Client: The site on my target centres on an exposed phenylalanine. The protein is a Zn-dependent hydrolase from Candidatus Uhrbacteria, and the binder is a nanobody.

Target: MTITYYGNSCVVIHAKPSIGEVTVVLDLYDNSTGLRLPRTLTADVVFASQPGPVHGNVAAVQGTPFVIERPGEYEVKGVSLDARAASPNGTGDQKVLRVFVENMTIGFLGGLNRALIDRELEILEGVDILILPVGGGDVMDPVLAAETMRTVEPRVVIPVHFEESGLKANLKPLKAFVKEVGSMRTEEGNKFKIQESKLPQDDMLLVLLSRA

Starting nanobody: DVQLVESGGGLVQAGGSLRLSCAASGFLLSKSLVYWGRQAPGKGREWVSGILEPLGLIAYASSVKGRFTISRDNAKNTLYLQMNNLKPEDTALYYCAKENSDIYTFGLSEDISYWGQGTQVTVSS

How do they meet?

Consultant: That residue is the target's Phe66. Numbering sequentially, without an antibody scheme, the binder surrounds it with Leu33 in CDR1, Leu57 in CDR2, and Tyr104 and Phe106 in CDR3. Binder Leu55, Ile58 and Tyr60 form backbone hydrogen bonds with target Lys77, Glu75 and Glu73. All structures and changes in binding here are computed predictions, unconfirmed by measurement.

Client: What do the binder substitutions Asp102Pro and Tyr104Leu do in the first trial?

Consultant: Predicted affinity rises, and both carry forward. Leu104 covers target Thr64, Pro65 and Phe66 as tyrosine does, keeping the backbone bond to Val67 but losing that to Pro65. Pro102 only grazes Thr64, though it may stiffen CDR3. Binder Trp47 and Thr105 gain packing against target Gly72 and Glu69, respectively. Neither substitution can be credited alone.

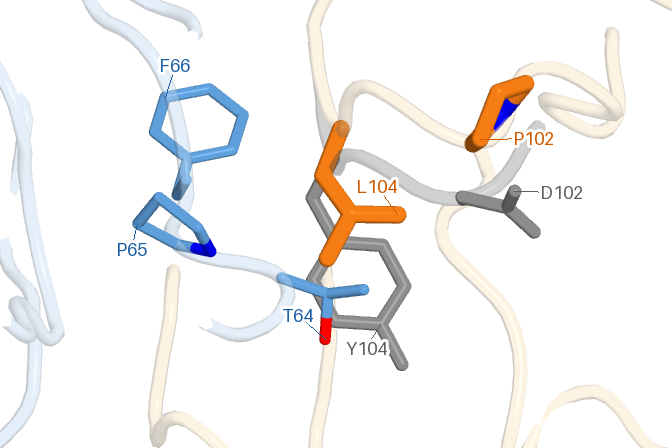
Tyr104Leu and Asp102Pro, with old side chains gray, new ones orange, and target Thr64, Pro65 and Phe66 blue. The close-ups each come from a single predicted structure, whose polar contacts are dashed; the text follows the consensus of the predictions, so the two can differ.

Client: What about Leu33Trp with Phe106Trp?

Consultant: The variant ranks far worse than the best design so far. Both original residues rest against target Phe66, and with tryptophans there is no reliable binding pose. The space around that ring may be too tight for them.

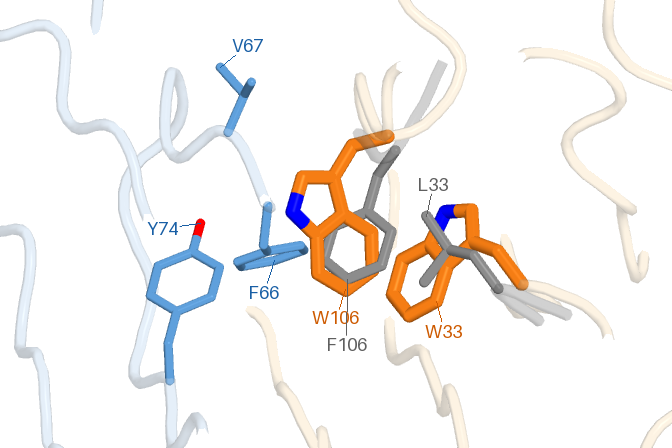
Phe106Trp and Leu33Trp beside target Phe66, Val67 and Tyr74.

Client: And Leu57Met with Phe106Glu?

Consultant: Computed binding goes down sharply, and the binder's placement becomes uncertain. Leu57 normally touches target Phe66 and Val76, while Phe106 also covers Phe66. Putting a charge on this hydrophobic patch is plausibly costly, though methionine may contribute.

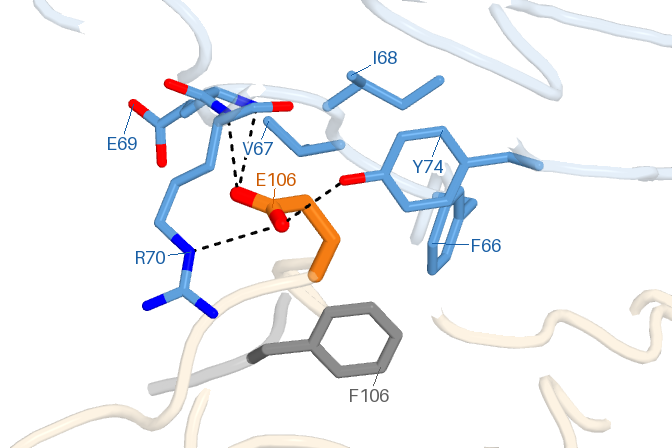
Phe106Glu with target Phe66, Glu69, Arg70 and Tyr74.

Client: How do Ile58Met and Phe106Met fare?

Consultant: This is expected to be a much weaker binder. Ile58 ordinarily bonds through its backbone to target Glu75, but the new contacts cannot be trusted. Methionine is nonpolar, so hydrophobicity alone may not replace the Phe106 ring, although position 58 changes too.

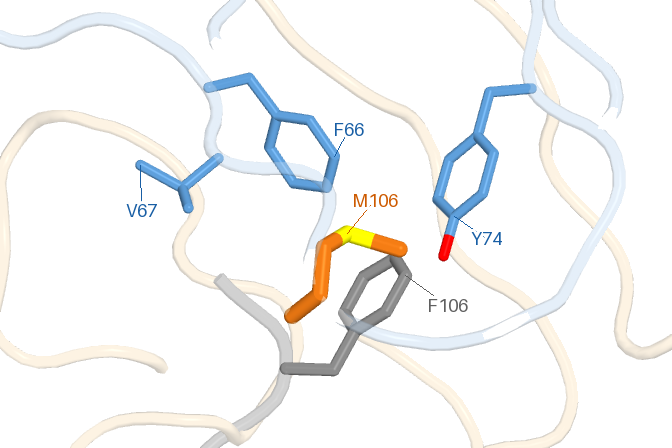
Phe106Met, laid onto the earlier design's pose, with target Phe66, Val67 and Tyr74.

Client: What happens with Ile58Thr and Leu104Pro?

Consultant: Predicted affinity falls steeply, and no dependable complex emerges. Both original residues pair with target backbone, at Glu75 and Val67 respectively. Proline restricts backbone shape and threonine adds polarity, so either could unsettle the fit.

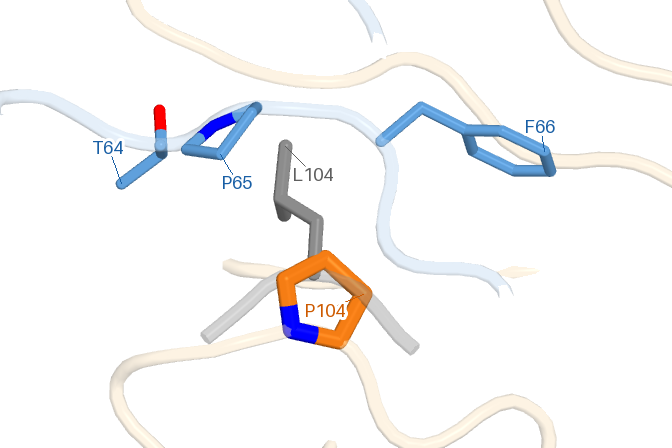
Leu104Pro beside target Thr64, Pro65 and Phe66.

Client: And Leu55Trp with Thr105Tyr?

Consultant: The design is predicted to bind far worse. Beforehand, Leu55 bonds to the backbone of target Lys77, and Thr105 to Glu69 and the Val67 backbone. Large rings might crowd these close approaches, but the variant's pose is too uncertain to tell.

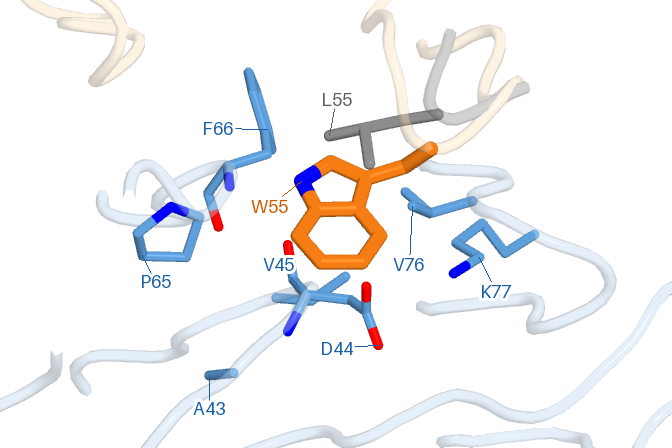
Leu55Trp, overlaid on the earlier design's pose, near target Asp44, Phe66, Val76 and Lys77.

Client: Suppose Leu55Trp comes with Phe106Tyr instead?

Consultant: That also ranks far worse, with no convincing arrangement on the target. An added hydroxyl may suit the contact with target Phe66 poorly, but Leu55Trp could equally account for the loss.

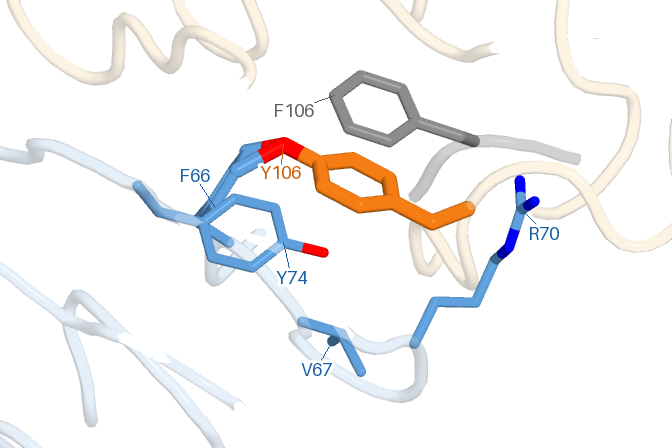
Phe106Tyr with target Phe66, Val67, Arg70 and Tyr74.

Client: What do Leu52Tyr and Gly56Leu do in CDR2?

Consultant: Computed binding goes up, making this the best design so far. Position 52 has no lasting target contact either way. Leu56 brushes target Glu75, Val76 and Lys77 as glycine does, and now Ile19 too. Binder Leu55 gains packing against Lys77, while Thr105 loses its contacts with target Glu69. The pair may help by settling the loop, since neither residue touches much directly.

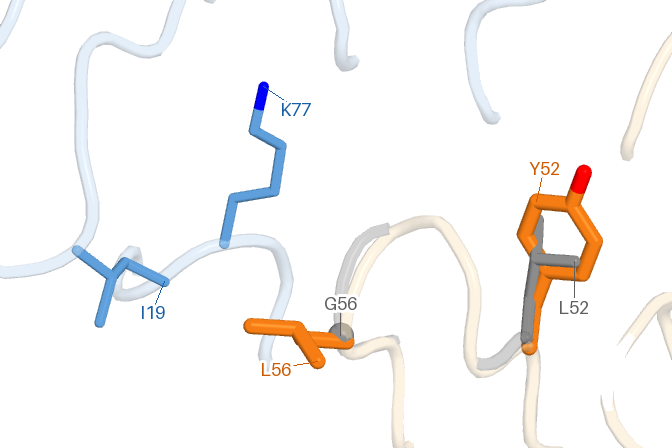
Gly56Leu and Leu52Tyr with target Ile19 and Lys77.

Client: How about Asn100Gln and Ile103Tyr in CDR3?

Consultant: Predicted affinity is about unchanged, so neither is kept. Position 100 still makes no steady contact. Tyr103 retains target Val67 and adds Val58, and binder Thr105 regains its bond to Glu69, but Leu104 slips off target Thr64. These shifts may cancel.

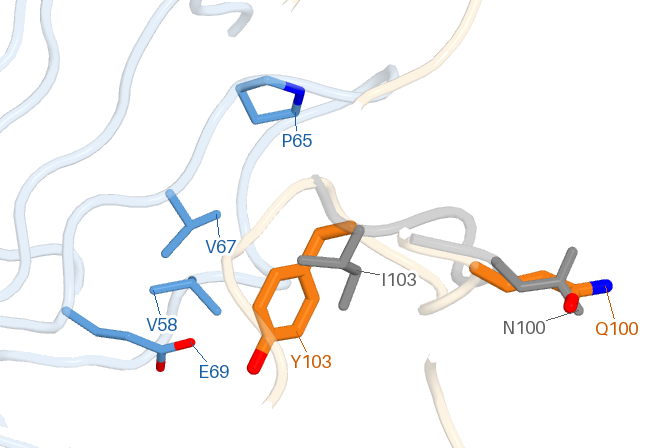
Ile103Tyr and Asn100Gln with target Val58, Pro65, Val67 and Glu69.

Client: And Leu57Phe with Leu108Ile?

Consultant: This is expected to be a far weaker binder. Phe57 keeps target Phe66 and Val76 and adds Tyr74. In CDR3, Ile108 meets target Arg70 as leucine does, but the binder's framework Trp47 loses that arginine. Altered side-chain shapes may strain the fit, even while reaching more of the target.

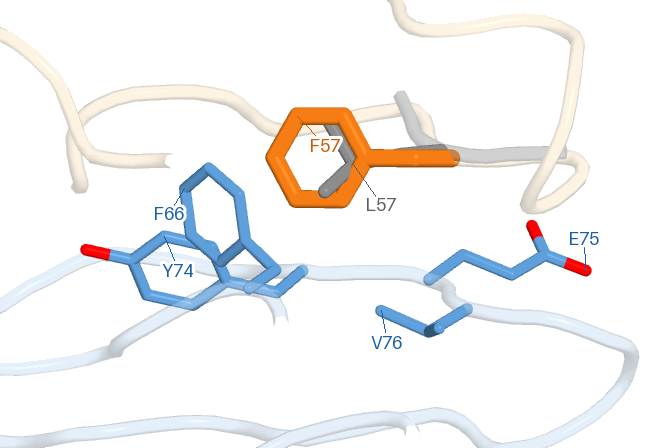
Leu57Phe beside target Phe66, Tyr74, Glu75 and Val76.

Client: What if Ile103Tyr accompanies Leu104Pro?

Consultant: Computed binding goes down a long way. Tyr103 touches target Ala59 as well as Val67, and binder Thr105 gains packing on Val67. Pro104 keeps its backbone bond but loses target Thr64. Since Tyr103 appears in an earlier neutral trial, proline is the likelier cause.

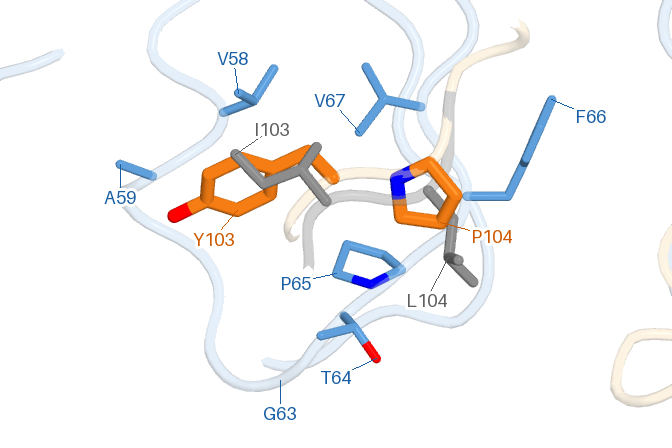
Leu104Pro and Ile103Tyr with target Ala59, Thr64, Pro65, Phe66 and Val67.

Client: And Ser32Tyr with Leu104Pro?

Consultant: It ranks far worse. Position 32, in CDR1, has no stable target contact before or after. Pro104 holds target Phe66 and the Val67 bond but gives up Thr64 and Pro65, so here it covers less than leucine.

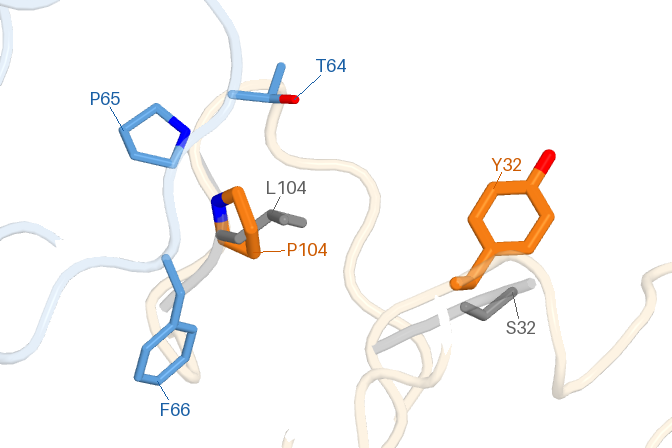
Leu104Pro and Ser32Tyr with target Thr64, Pro65 and Phe66.

Client: What comes of Ile103Tyr with Thr105Arg?

Consultant: The design is predicted to bind about as well, and is not adopted. Arg105 trades threonine's bond to the target's Val67 backbone for a salt bridge with Glu69, and Tyr103 moves from Val67 to target Ala59. Binder Leu55, Leu104 and Phe106 lose packing against Phe66, Thr64 and Tyr74 respectively, perhaps offsetting the charge pairing.

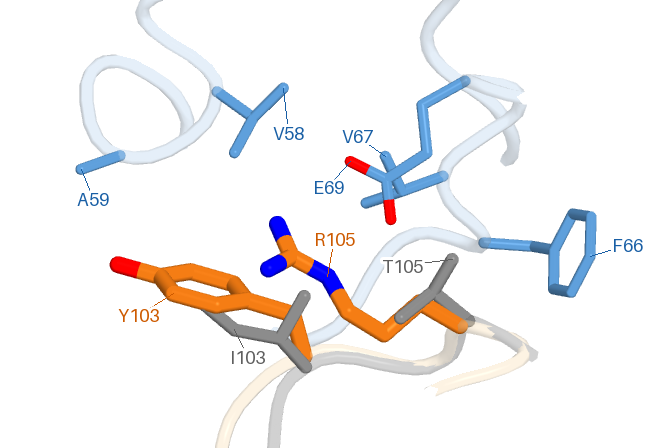
Thr105Arg and Ile103Tyr with target Ala59, Val67 and Glu69.

Client: And Thr105Arg with the reversion Tyr52Leu?

Consultant: Computed binding stays roughly level, so the best design so far stands. The salt bridge to target Glu69 again replaces the Val67 bond, and binder Phe106 loses Tyr74. Position 52 remains without steady contact. This hints that Leu56 matters more than Tyr52, though arginine could mask a loss.

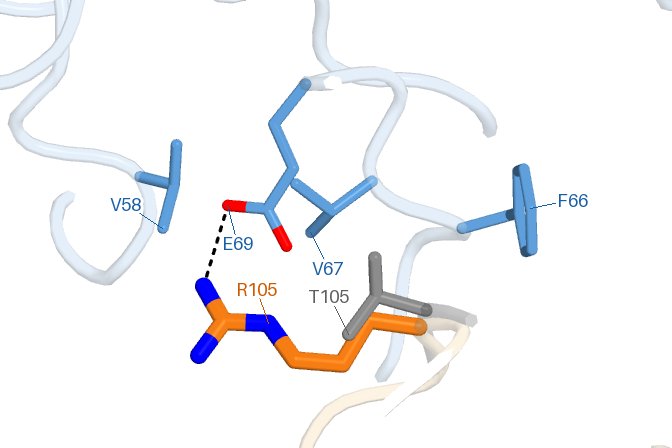
Thr105Arg beside target Val58, Phe66, Val67 and Glu69.

Client: How do Ile58Thr and Leu104Pro fare on the current design?

Consultant: Predicted affinity again falls greatly. Yet Thr58 keeps the backbone bond to target Glu75, and Pro104 keeps all of leucine's partners. The contacts do not explain this result.

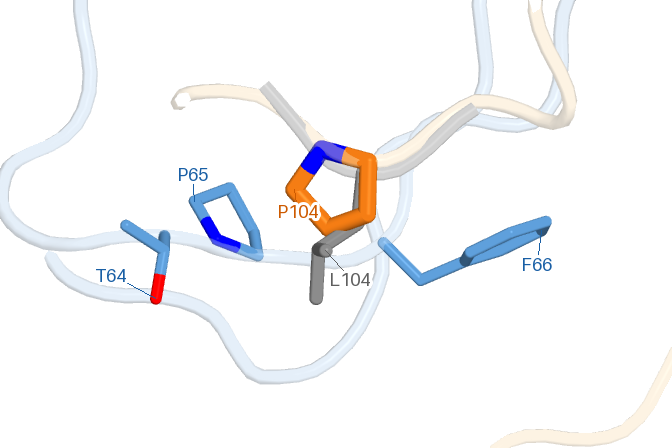
Leu104Pro with target Thr64, Pro65 and Phe66.

Client: What about Leu33Ile and Leu55Val?

Consultant: The variant is predicted to bind much worse. Ile33 still meets target Phe66. Val55 keeps its packing and backbone bond with Lys77 but exchanges Phe66 for Val76. Both new side chains branch nearer the backbone, and valine is shorter, so they may enclose Phe66 less well.

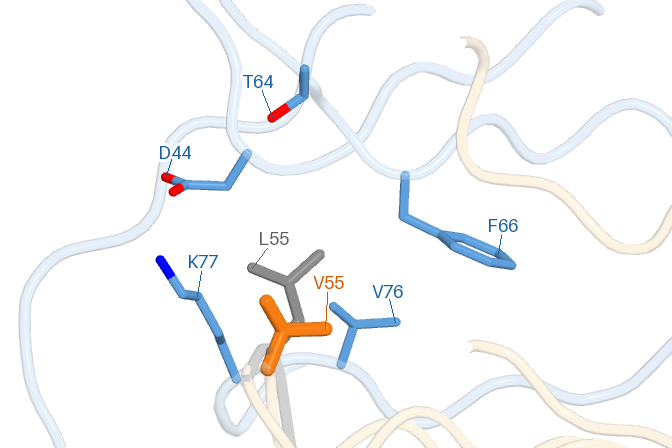
Leu55Val near target Phe66, Val76 and Lys77.

Client: And Pro102Asp with Leu104Pro?

Consultant: That ranks far worse. Asp102 skims target Thr64 just as proline does, Pro104 retains leucine's contacts, and binder Thr105 adds packing against Val67. Nothing there explains the drop, but every Pro104 variant fares badly, suggesting a cost in loop geometry.

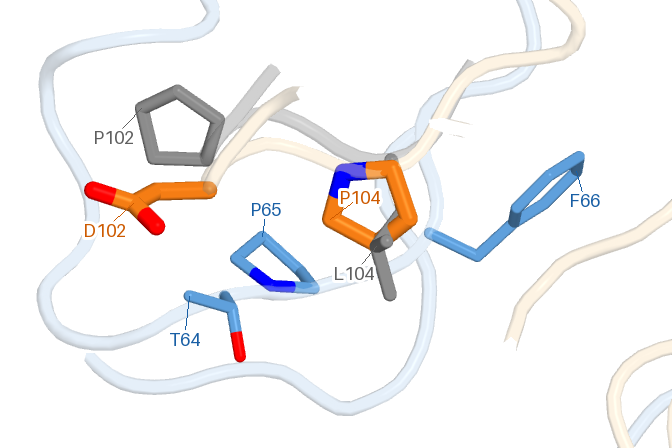
Leu104Pro and Pro102Asp with target Thr64, Pro65 and Phe66.

Client: Which design is best overall?

Consultant: The one carrying Leu52Tyr, Gly56Leu, Asp102Pro and Tyr104Leu. It ranks far better than the start, and its interface is confidently predicted.

Final nanobody: DVQLVESGGGLVQAGGSLRLSCAASGFLLSKSLVYWGRQAPGKGREWVSGIYEPLLLIAYASSVKGRFTISRDNAKNTLYLQMNNLKPEDTALYYCAKENSPILTFGLSEDISYWGQGTQVTVSS

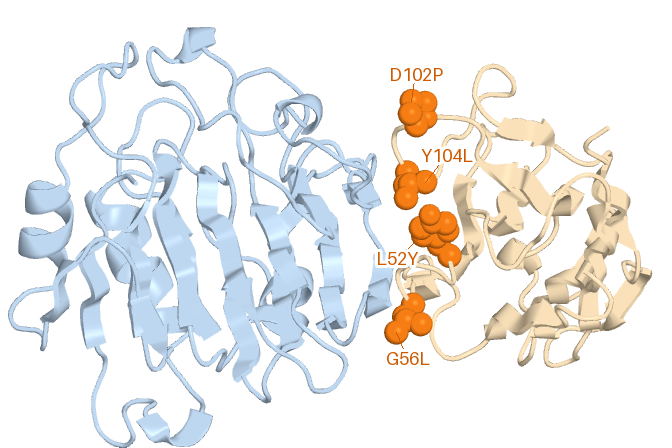
The whole final complex, with the target pale blue, the binder pale orange, and side chains that differ from the start as orange spheres.

Client: So what does this target want from a binder?

Consultant: The predictions favor a close hydrophobic collar around target Phe66: leucines at binder positions 33, 55, 57 and 104, and phenylalanine at 106, which also reaches target Tyr74. Backbone bonds from binder positions 55, 58 and 60 follow the target from Lys77 to Glu73, while Leu104 and Thr105 bond to Val67. Binder Trp47 and Leu108 lie against target Arg70. Pro102 and Leu56 are favored at the rim, though each arrives with a partner substitution.

Tyr103 and a salt bridge from Arg105 appear tolerated, without predicted gain. The predictions argue against proline at 104, and against enlarging, rebranching or charging the collar, bearing in mind that all these substitutions come in pairs.